Side-chain edits to a minibinder for a blue copper domain

Target sequence: MKTQLITLGIAATLLASCGGESPKSTEAASQNAPAQSYEFTVNAVGNTMSDMSYDTKELKVKAGSKVKVNLTNTGSDAAMLHNIVFVKQGTEKDVAMEGINLKDQNYFNSTNANVIAGSAVAQPGASVTLEFTAPEAGTYTYICTYPGHWQKMQGVLIVE

Starting binder sequence: QKMEEFKEFLKSWFSKEELEEIQRKSGGDAKLFIKYVLEYYEKKGEPEMADSLYEMVYVFFFKQ

Folding the sequences together gives this model.
């Protein structure tokens, strides 16, 4: 029973006690509040060039939402180093090739206009977290930019 | 050159035994080592991976 309280978000509700007083934070609405936030866990799995992959192949979010991605590297081989880099569709190879010499920047150029967001490198057995704001509606790709990995390590981000 | 860093990346592409054989054949010559790495992988018949390896060699040793 350690998995407590997923019911978290509700329990604290005031029951919307309706009624007259509840124009609940009309002020909060005026802040143009983002409607959604998302949290995903993506596992990098496998220990060879032939069996490495992301276990999750597709993520779907609303445009402008807050997105949190926890990347867990479940590999054990010292050569299985992985990040997750969200890029404009069709730019995967160019982003990955630019990253080959960028070890000190987690193997990607964060100022490249084709890069939406990218994580630190997770060592075998480690996890990293990436947070970003979802871009405009469209289809995007996420890849591992550690040299040589991008073709096997891909998934799709659908932004609606 | 960045030969040691390049060899670290190659551990995903080759077995330890394959890399040791290539190193032995190259006799410690870095140019021969790179040549044999490229030839060996081409012979595996995986054109997409062979292309990626050529691109890595280009970026790593020739583009800067």
């Amino acid at each position: 029973m350690k998995t407590q309280l997923i019911t978290l978000g509700i329990a604290a509700t005031l029951l919307a006690s309706c009624g007259g007083e509840s124009p609940k934070s009309t002020e909060a609405a005026s802040q143009n509040a983002p409607a959604q936030s998302y949290e995903f866990t993506v596992n990098a799995v496998g220990n060879t060039m032939s069996d490495m992959s992301y276990d999750t192949k597709e993520l779907k979010v609303k445009a402008g939402s807050k997105v949190k991605v926890n990347l867990t590297n479940t590999g054990s081989d010292a050569a299985m180093l992985h990040n997750i880099v969200f890029v404009k569709q069709g730019t995967e190879k160019d982003v990955a090739m630019e990253g080959i010499n960028l070890k000190d920047q987690n193997y990607f150029n964060s100022t490249n206009a084709n890069v939406i967001a990218g994580s630190a490198v997770a060592q075998p057995g480690a996890s990293v977290t990436l947070e970003f704001t979802a871009p405009e509606a469209g289809t995007y790709t996420y890849i591992c930019t550690y040299p040589g990995h991008w073709q096997k390590m891909q998934g799709v981000l659908i932004v609606e | 050159q960045k030969m040691e860093e390049f060899k670290e990346f190659l551990k995903s592409w080759f077995s330890k035994e394959e890399l040791e054989e290539i190193q032995r054949k190259s006799g410690g010559d870095a140019k021969l080592f790179i040549k044999y790495v490229l030839e060996y992988y081409e012979k595996k018949g995986e054109p997409e991976m062979a292309d990626s390896l050529y691109e890595m060699v280009y970026v790593f040793f020739f583009k800067q």

The target is a blue (type 1) copper domain-containing protein from unclassified Bacteroidota, and the sequence may represent one domain of it. The binder has 64 residues. All structures and binding outcomes described here are computational predictions, and none comes from an assay.

The site combines target loops bearing Met49, Ala79, Tyr107 and Tyr146 to His149 with helical stretches bearing Lys93, Met97, Ile100, Asn101 and Trp150 to Lys152. The binder meets it with its first helix, including Phe9, Ser12 and Trp13, and with its fourth, from Glu48 to Phe60. Both chains have a Met49. Every edit is made in the binder, and each round is compared with the best design so far.

In round 1, when Glu55Val is introduced into the starting design, predicted binding declines. Glu55, in the fourth helix, lies against target Lys93 and Met97 and forms a salt bridge with the lysine. Valine is shorter and uncharged, so it could not keep that bridge, but the variant cannot be placed reliably on the target and the explanation is tentative. Glu55 stays.

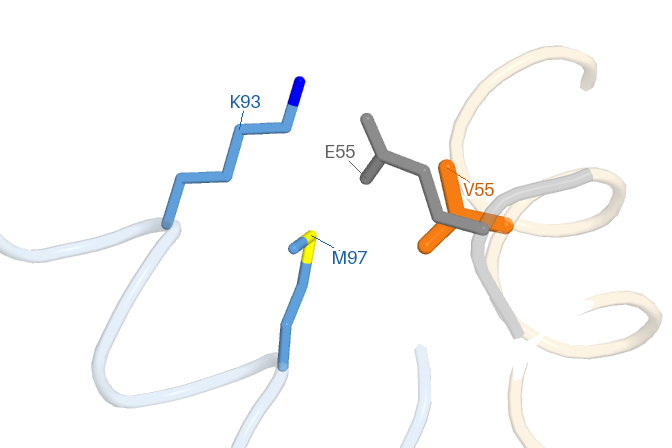
Glu55Val beside target Lys93 and Met97, with the old side chain in gray, the new one in orange and target residues in blue. Here and below, any dashes link polar atoms that lie close in one sampled model; the text counts only contacts that most of the models share.

In round 2, binding after Glu46Asp is predicted to improve greatly. This loop glutamate has no lasting contact with the target, whereas aspartate forms a salt bridge with target Lys152. The charge is unchanged, so the shorter side chain probably holds its carboxylate in a better position. The edit is carried forward.

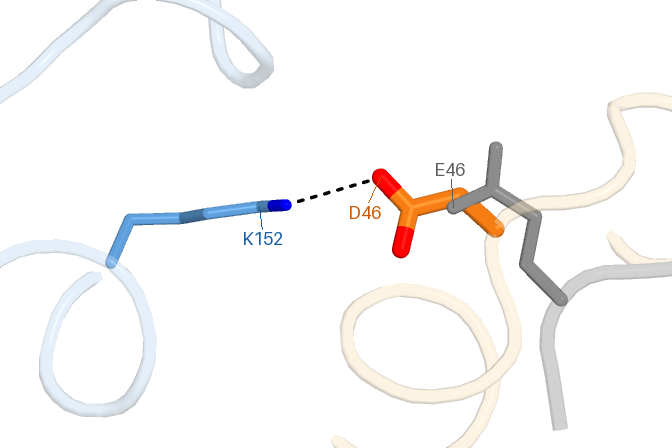
Glu46Asp beside target Lys152.

In round 3, when Phe60Trp is introduced, modelled binding is much weakened. Both rings rest on target Ile100, but with tryptophan, binder Glu55 loses its packing against target Lys93 and a hydrogen bond to target Trp150. The larger ring may disturb the seating of the fourth helix. It is not retained.

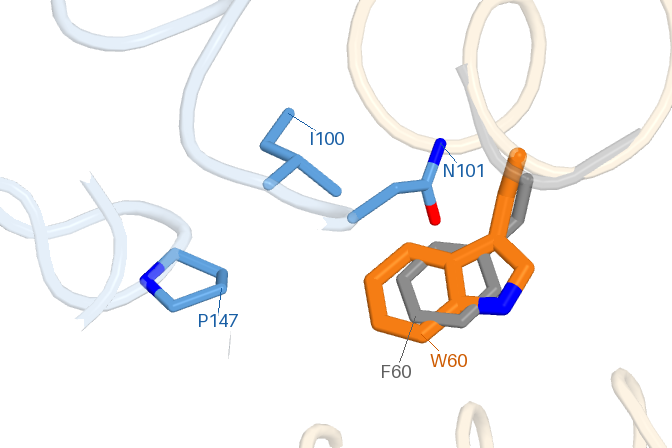
Phe60Trp with target Ile100, Asn101 and Pro147.

In round 4, Met49Phe should make binding much weaker. The binder's methionine, in the fourth helix, touches target Met49 and Lys152. Phenylalanine adds target Gln151, and binder Ser12 gains hydrogen bonds, yet the bridge from binder Asp46 to Lys152 disappears, as do the Glu55 contacts lost in round 3. A rigid ring seems to fit here at its neighbors' expense, and methionine stays.

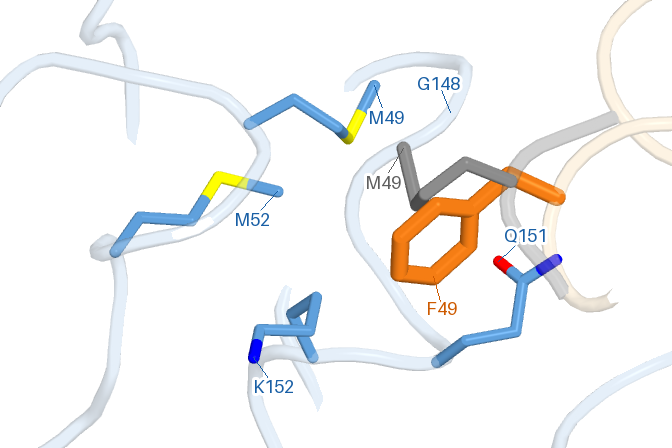
Met49Phe with target Met49, Gln151 and Lys152.

In round 5, when Phe9Asn, Asp46Tyr and Asp51Glu are introduced together, predicted binding declines sharply. Phe9 nestles against target Tyr107, Tyr146 and Pro147; asparagine keeps Pro147 and hydrogen-bonds to Tyr146 but leaves Tyr107. Tyr46 gives up the bridge to target Lys152, while Glu51 forms one with target Lys93, which Asp51 only grazes. The losses at positions 9 and 46 are both plausible causes, but this round cannot separate them. None of the edits is kept.

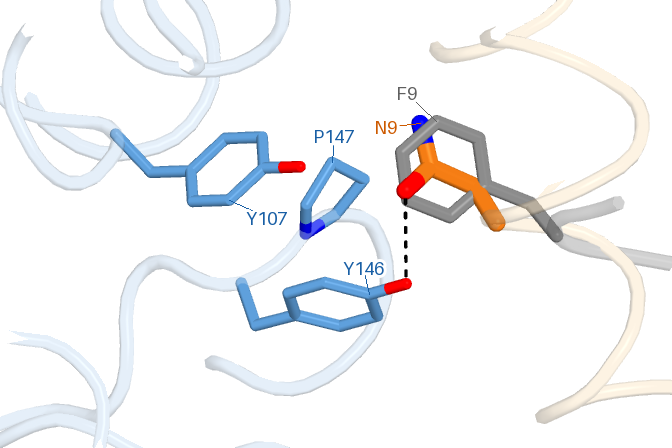
Phe9Asn with target Tyr107, Tyr146 and Pro147.

In round 6, binding after Phe60Leu is predicted to improve greatly. Leucine preserves the contact with target Ile100. Elsewhere, binder Ser12 leaves target Met49 and hydrogen-bonds to target His149 and the backbone of Ala79, and binder Met49 reaches target Gln151. Binder Glu48 loses a backbone hydrogen bond to Gln151, and Glu55 its packing on Lys93. Taken with the tryptophan result, this suggests that less bulk at position 60 lets both helices settle more favorably. Leu60 joins the best design so far.

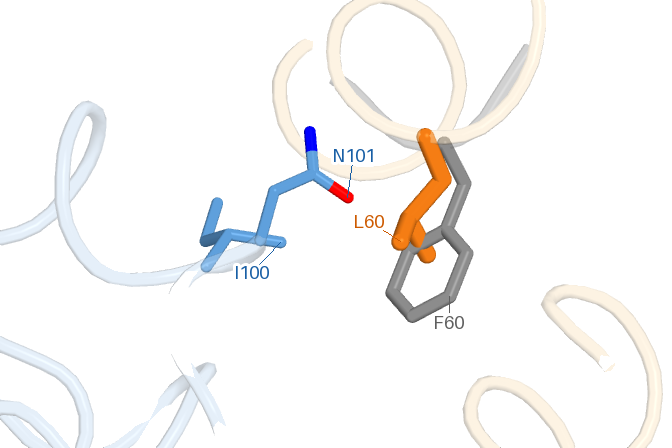
Phe60Leu beside target Ile100 and Asn101.

In round 7, when Glu48Met is introduced, modelled binding is weakened. Glu48 only brushes target Gln151, whereas methionine lies against Gln151 and Lys152 and hydrogen-bonds to Gln151 through its backbone. However, binder Ser12 loses its hydrogen bonds and binder Met49 loses Gln151. The added packing apparently fails to make up for this rearrangement, and Glu48 stays.

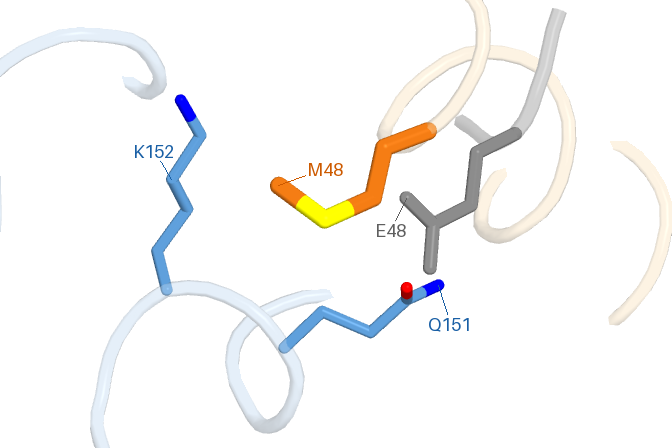
Glu48Met beside target Gln151 and Lys152.

In round 8, Phe9Arg should make binding much weaker. Arginine still touches target Pro147 and hydrogen-bonds to the backbone of target Ile100, but it abandons Tyr107 and Tyr146. The Ser12 hydrogen bonds also go, although binder Glu48 and Asp51 gain polar contacts. A flexible, charged chain is probably a poor substitute for a flat ring among these tyrosines. The edit is dropped.

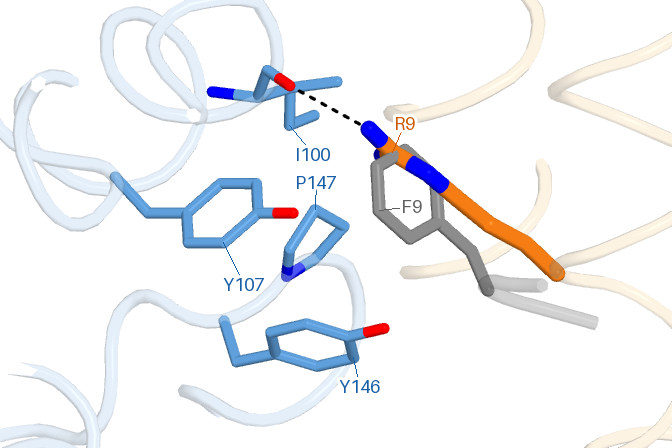
Phe9Arg with target Ile100, Tyr107, Tyr146 and Pro147.

In round 9, when Ser12Tyr is introduced, predicted binding declines steeply. Serine's small hydroxyl-bearing side chain bonds to target His149 and the backbone of Ala79. Tyrosine trades these bonds for packing on target Ala78 and Ala79, presumably because its hydroxyl sits too far out to take the same place. Ser12 is retained.

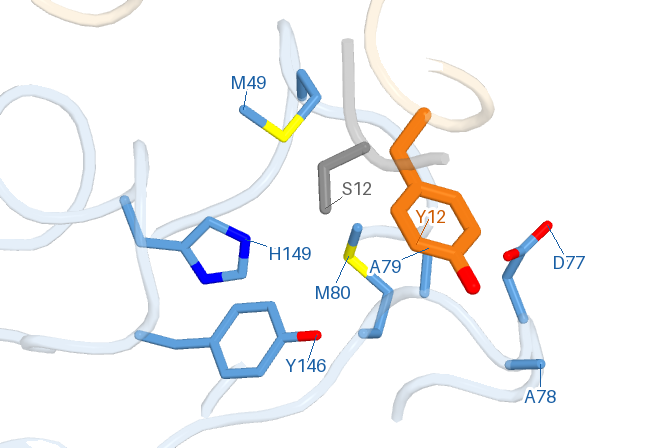
Ser12Tyr with target Ala78, Ala79 and His149.

In round 10, binding after Gln64Tyr is predicted to deteriorate. Neither residue at the binder's C terminus makes a persistent contact with the target, so the contacts do not explain the result. Gln64 stays.

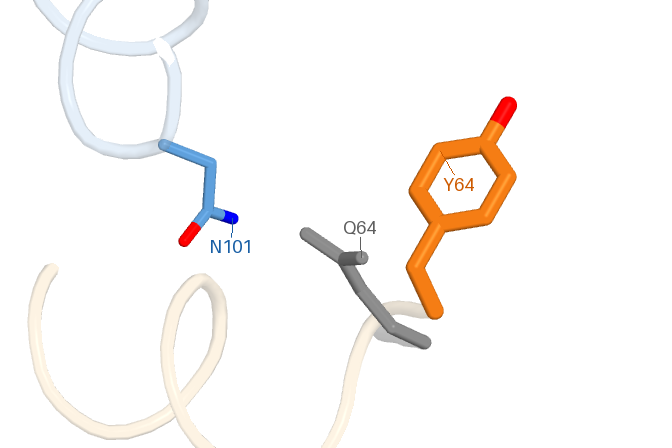
Gln64Tyr with target Asn101.

In round 11, when Phe9Leu is introduced, modelled binding is greatly weakened. Leucine remains against target Tyr146 and Pro147 but falls short of Tyr107, with no other contact changing. Asparagine and arginine also miss Tyr107, which suggests that this position needs the reach and flat face of the ring as well as its hydrophobicity. Phe9 is kept.

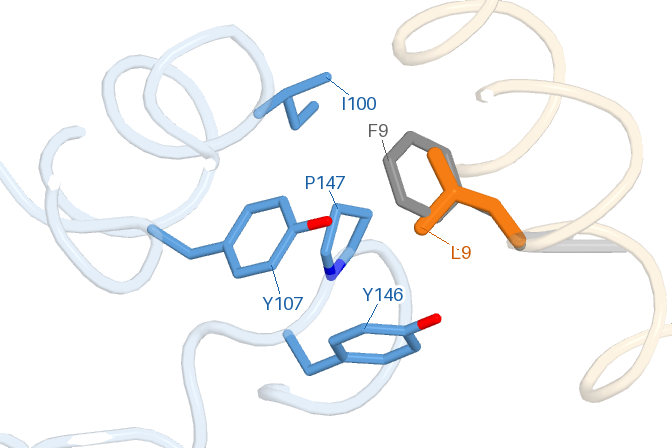
Phe9Leu with target Tyr107, Tyr146 and Pro147.

In round 12, adding Trp13Phe, Gln23Glu and Asp51Lys together should make binding tighter. Phe13 covers target Met49 and Gly148 just as tryptophan does. Position 23, in the second helix, stays clear of the target. Asp51 has no stable contact at this stage, and Lys51 places a positive charge near target Lys93, which would ordinarily be unfavorable. The contacts offer no clear reason for the gain, and all three edits are carried forward as a group.

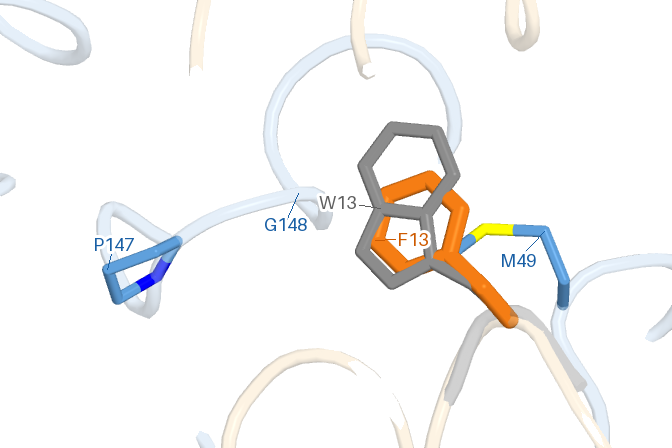
Trp13Phe with target Met49, Pro147 and Gly148.

In round 13, when the reversal Phe13Trp is introduced, predicted binding holds steady. Either ring lies on target Met49 and Gly148. The previous gain therefore probably comes from Gln23Glu, Asp51Lys or both, though neither is tested alone. Phe13 remains.

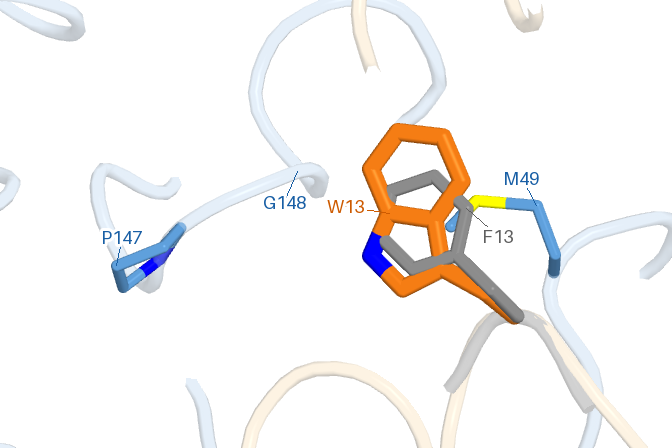
Phe13Trp with target Met49, Pro147 and Gly148.

In round 14, binding after Phe9Leu, now tried in the updated design, is predicted to deteriorate markedly. Leucine again keeps target Tyr146 and Pro147 and loses Tyr107. A new hydrogen bond from binder Glu48 to target Gln151 does not appear to compensate. The same result in a second background strengthens the case for keeping Phe9.

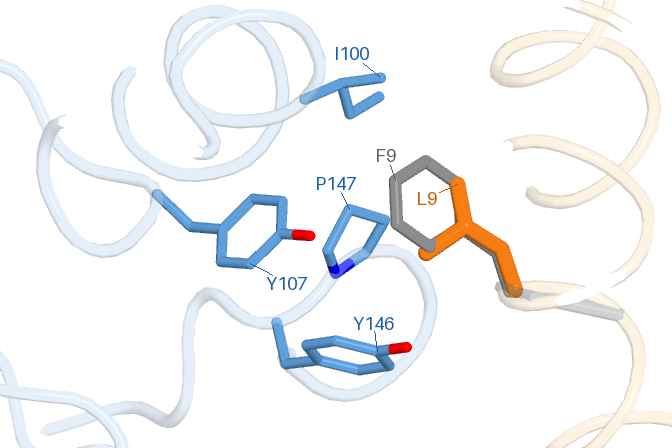
Phe9Leu in the updated design, with target Tyr107, Tyr146 and Pro147.

In round 15, when Leu60Val is introduced, modelled binding is left essentially unchanged. Valine only skims target Ile100 and Asn101, while binder Glu48 gains packing on target Gln151. Avoiding bulk at position 60 thus seems to matter more than close contact with Ile100. Leu60 stays in the best design so far.

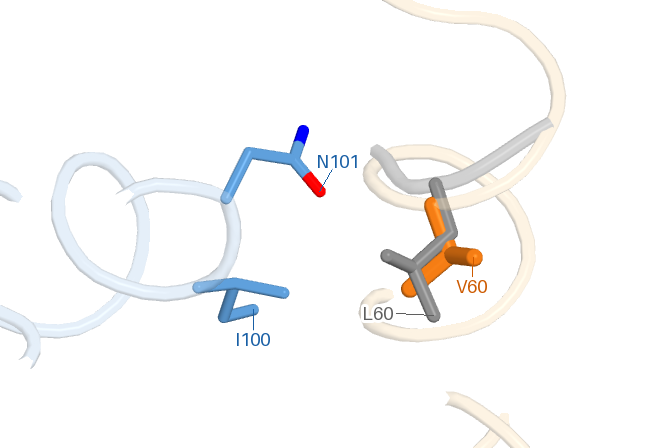
Leu60Val beside target Ile100 and Asn101.

In round 16, adding Met49Asn, Glu55Ile and Met56Ile together should make binding weaker. Asn49 keeps target Met49 but loses Gln151 and Lys152. Ile55 exchanges the salt bridge with target Lys93 for packing on Met97, and Ile56 keeps target Pro147 but loses Ile100. Each edit shortens a side chain of the fourth helix and gives up a contact, so no single one can be blamed. All are discarded.

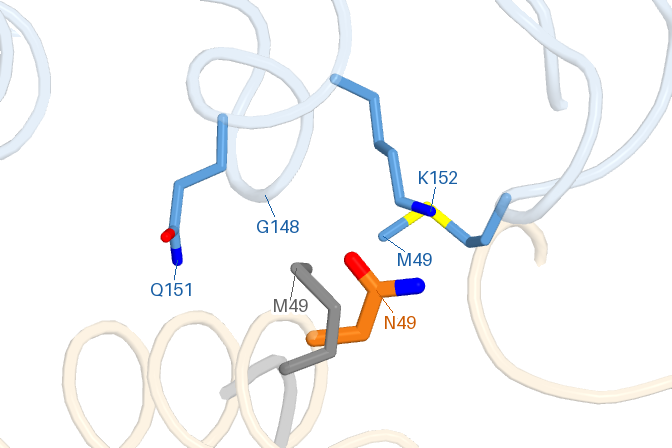
Met49Asn with target Met49, Gln151 and Lys152.

In round 17, when Phe13Met is introduced, predicted binding declines sharply. Methionine touches target Met49 but no longer covers Gly148, and neighboring binder Ser12 rearranges, losing its bond to the target Ala79 backbone while gaining other contacts. Glycine leaves the backbone exposed, and a flat ring, whether phenylalanine or tryptophan, probably covers it better than a narrow chain does. Phe13 is retained.

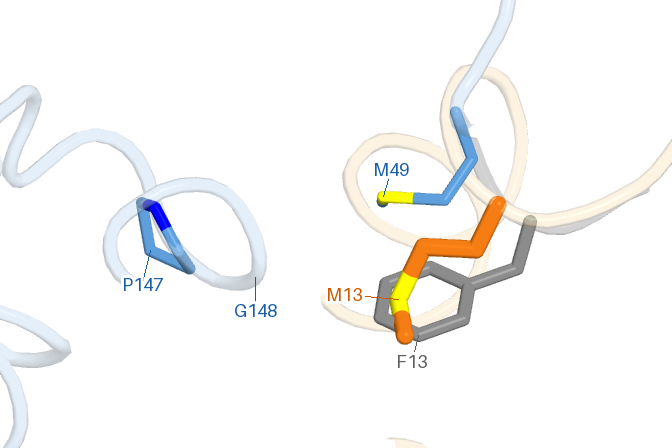
Phe13Met with target Met49, Pro147 and Gly148.

In round 18, binding after Lys2Thr is predicted to remain comparable. Lys2, near the binder's N terminus, hydrogen-bonds to target Asn101, and threonine has no lasting contact. This peripheral bond seems to contribute little. The edit is not adopted.

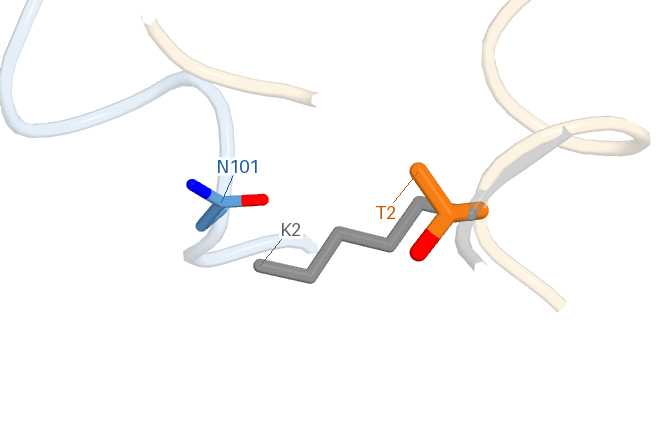
Lys2Thr with target Asn101.

The best design overall is that of round 12, carrying Trp13Phe, Gln23Glu, Glu46Asp, Asp51Lys and Phe60Leu. It is predicted to bind far better than the starting design, and its interface is modelled with confidence.

Final binder sequence: QKMEEFKEFLKSFFSKEELEEIERKSGGDAKLFIKYVLEYYEKKGDPEMAKSLYEMVYVLFFKQ

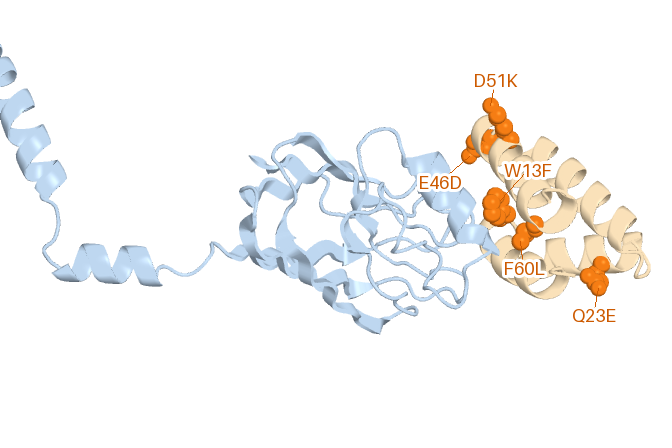
The final complex, with the target in pale blue, the binder in pale orange and side chains that differ from the start as orange spheres.

On the binder's first helix, the predictions favor phenylalanine at position 9 against target Tyr107, Tyr146 and Pro147, and phenylalanine or tryptophan at 13 over target Met49 and Gly148. Between them they favor a small polar serine at 12, bonded to target His149 and the Ala79 backbone. In the loop and fourth helix, they favor aspartate at 46 for target Lys152, glutamate at 55 for target Lys93, flexible methionine at 49, and leucine or valine at 60 beside target Ile100. Binder Ser52 bonds to target Gln151, and Met56 and Val59 rest on Ile100, but none is varied alone. Glu23 and Lys51 are supported only as a pair.

The predictions disfavor non-aromatic replacements at 9 and 13, rings at 12, 49 and 60, methionine at 48, tyrosine at 64, and edits that sacrifice the salt bridges to the target's lysines. Added contacts at one position are no assurance of tighter predicted binding, especially when they come at the cost of contacts elsewhere.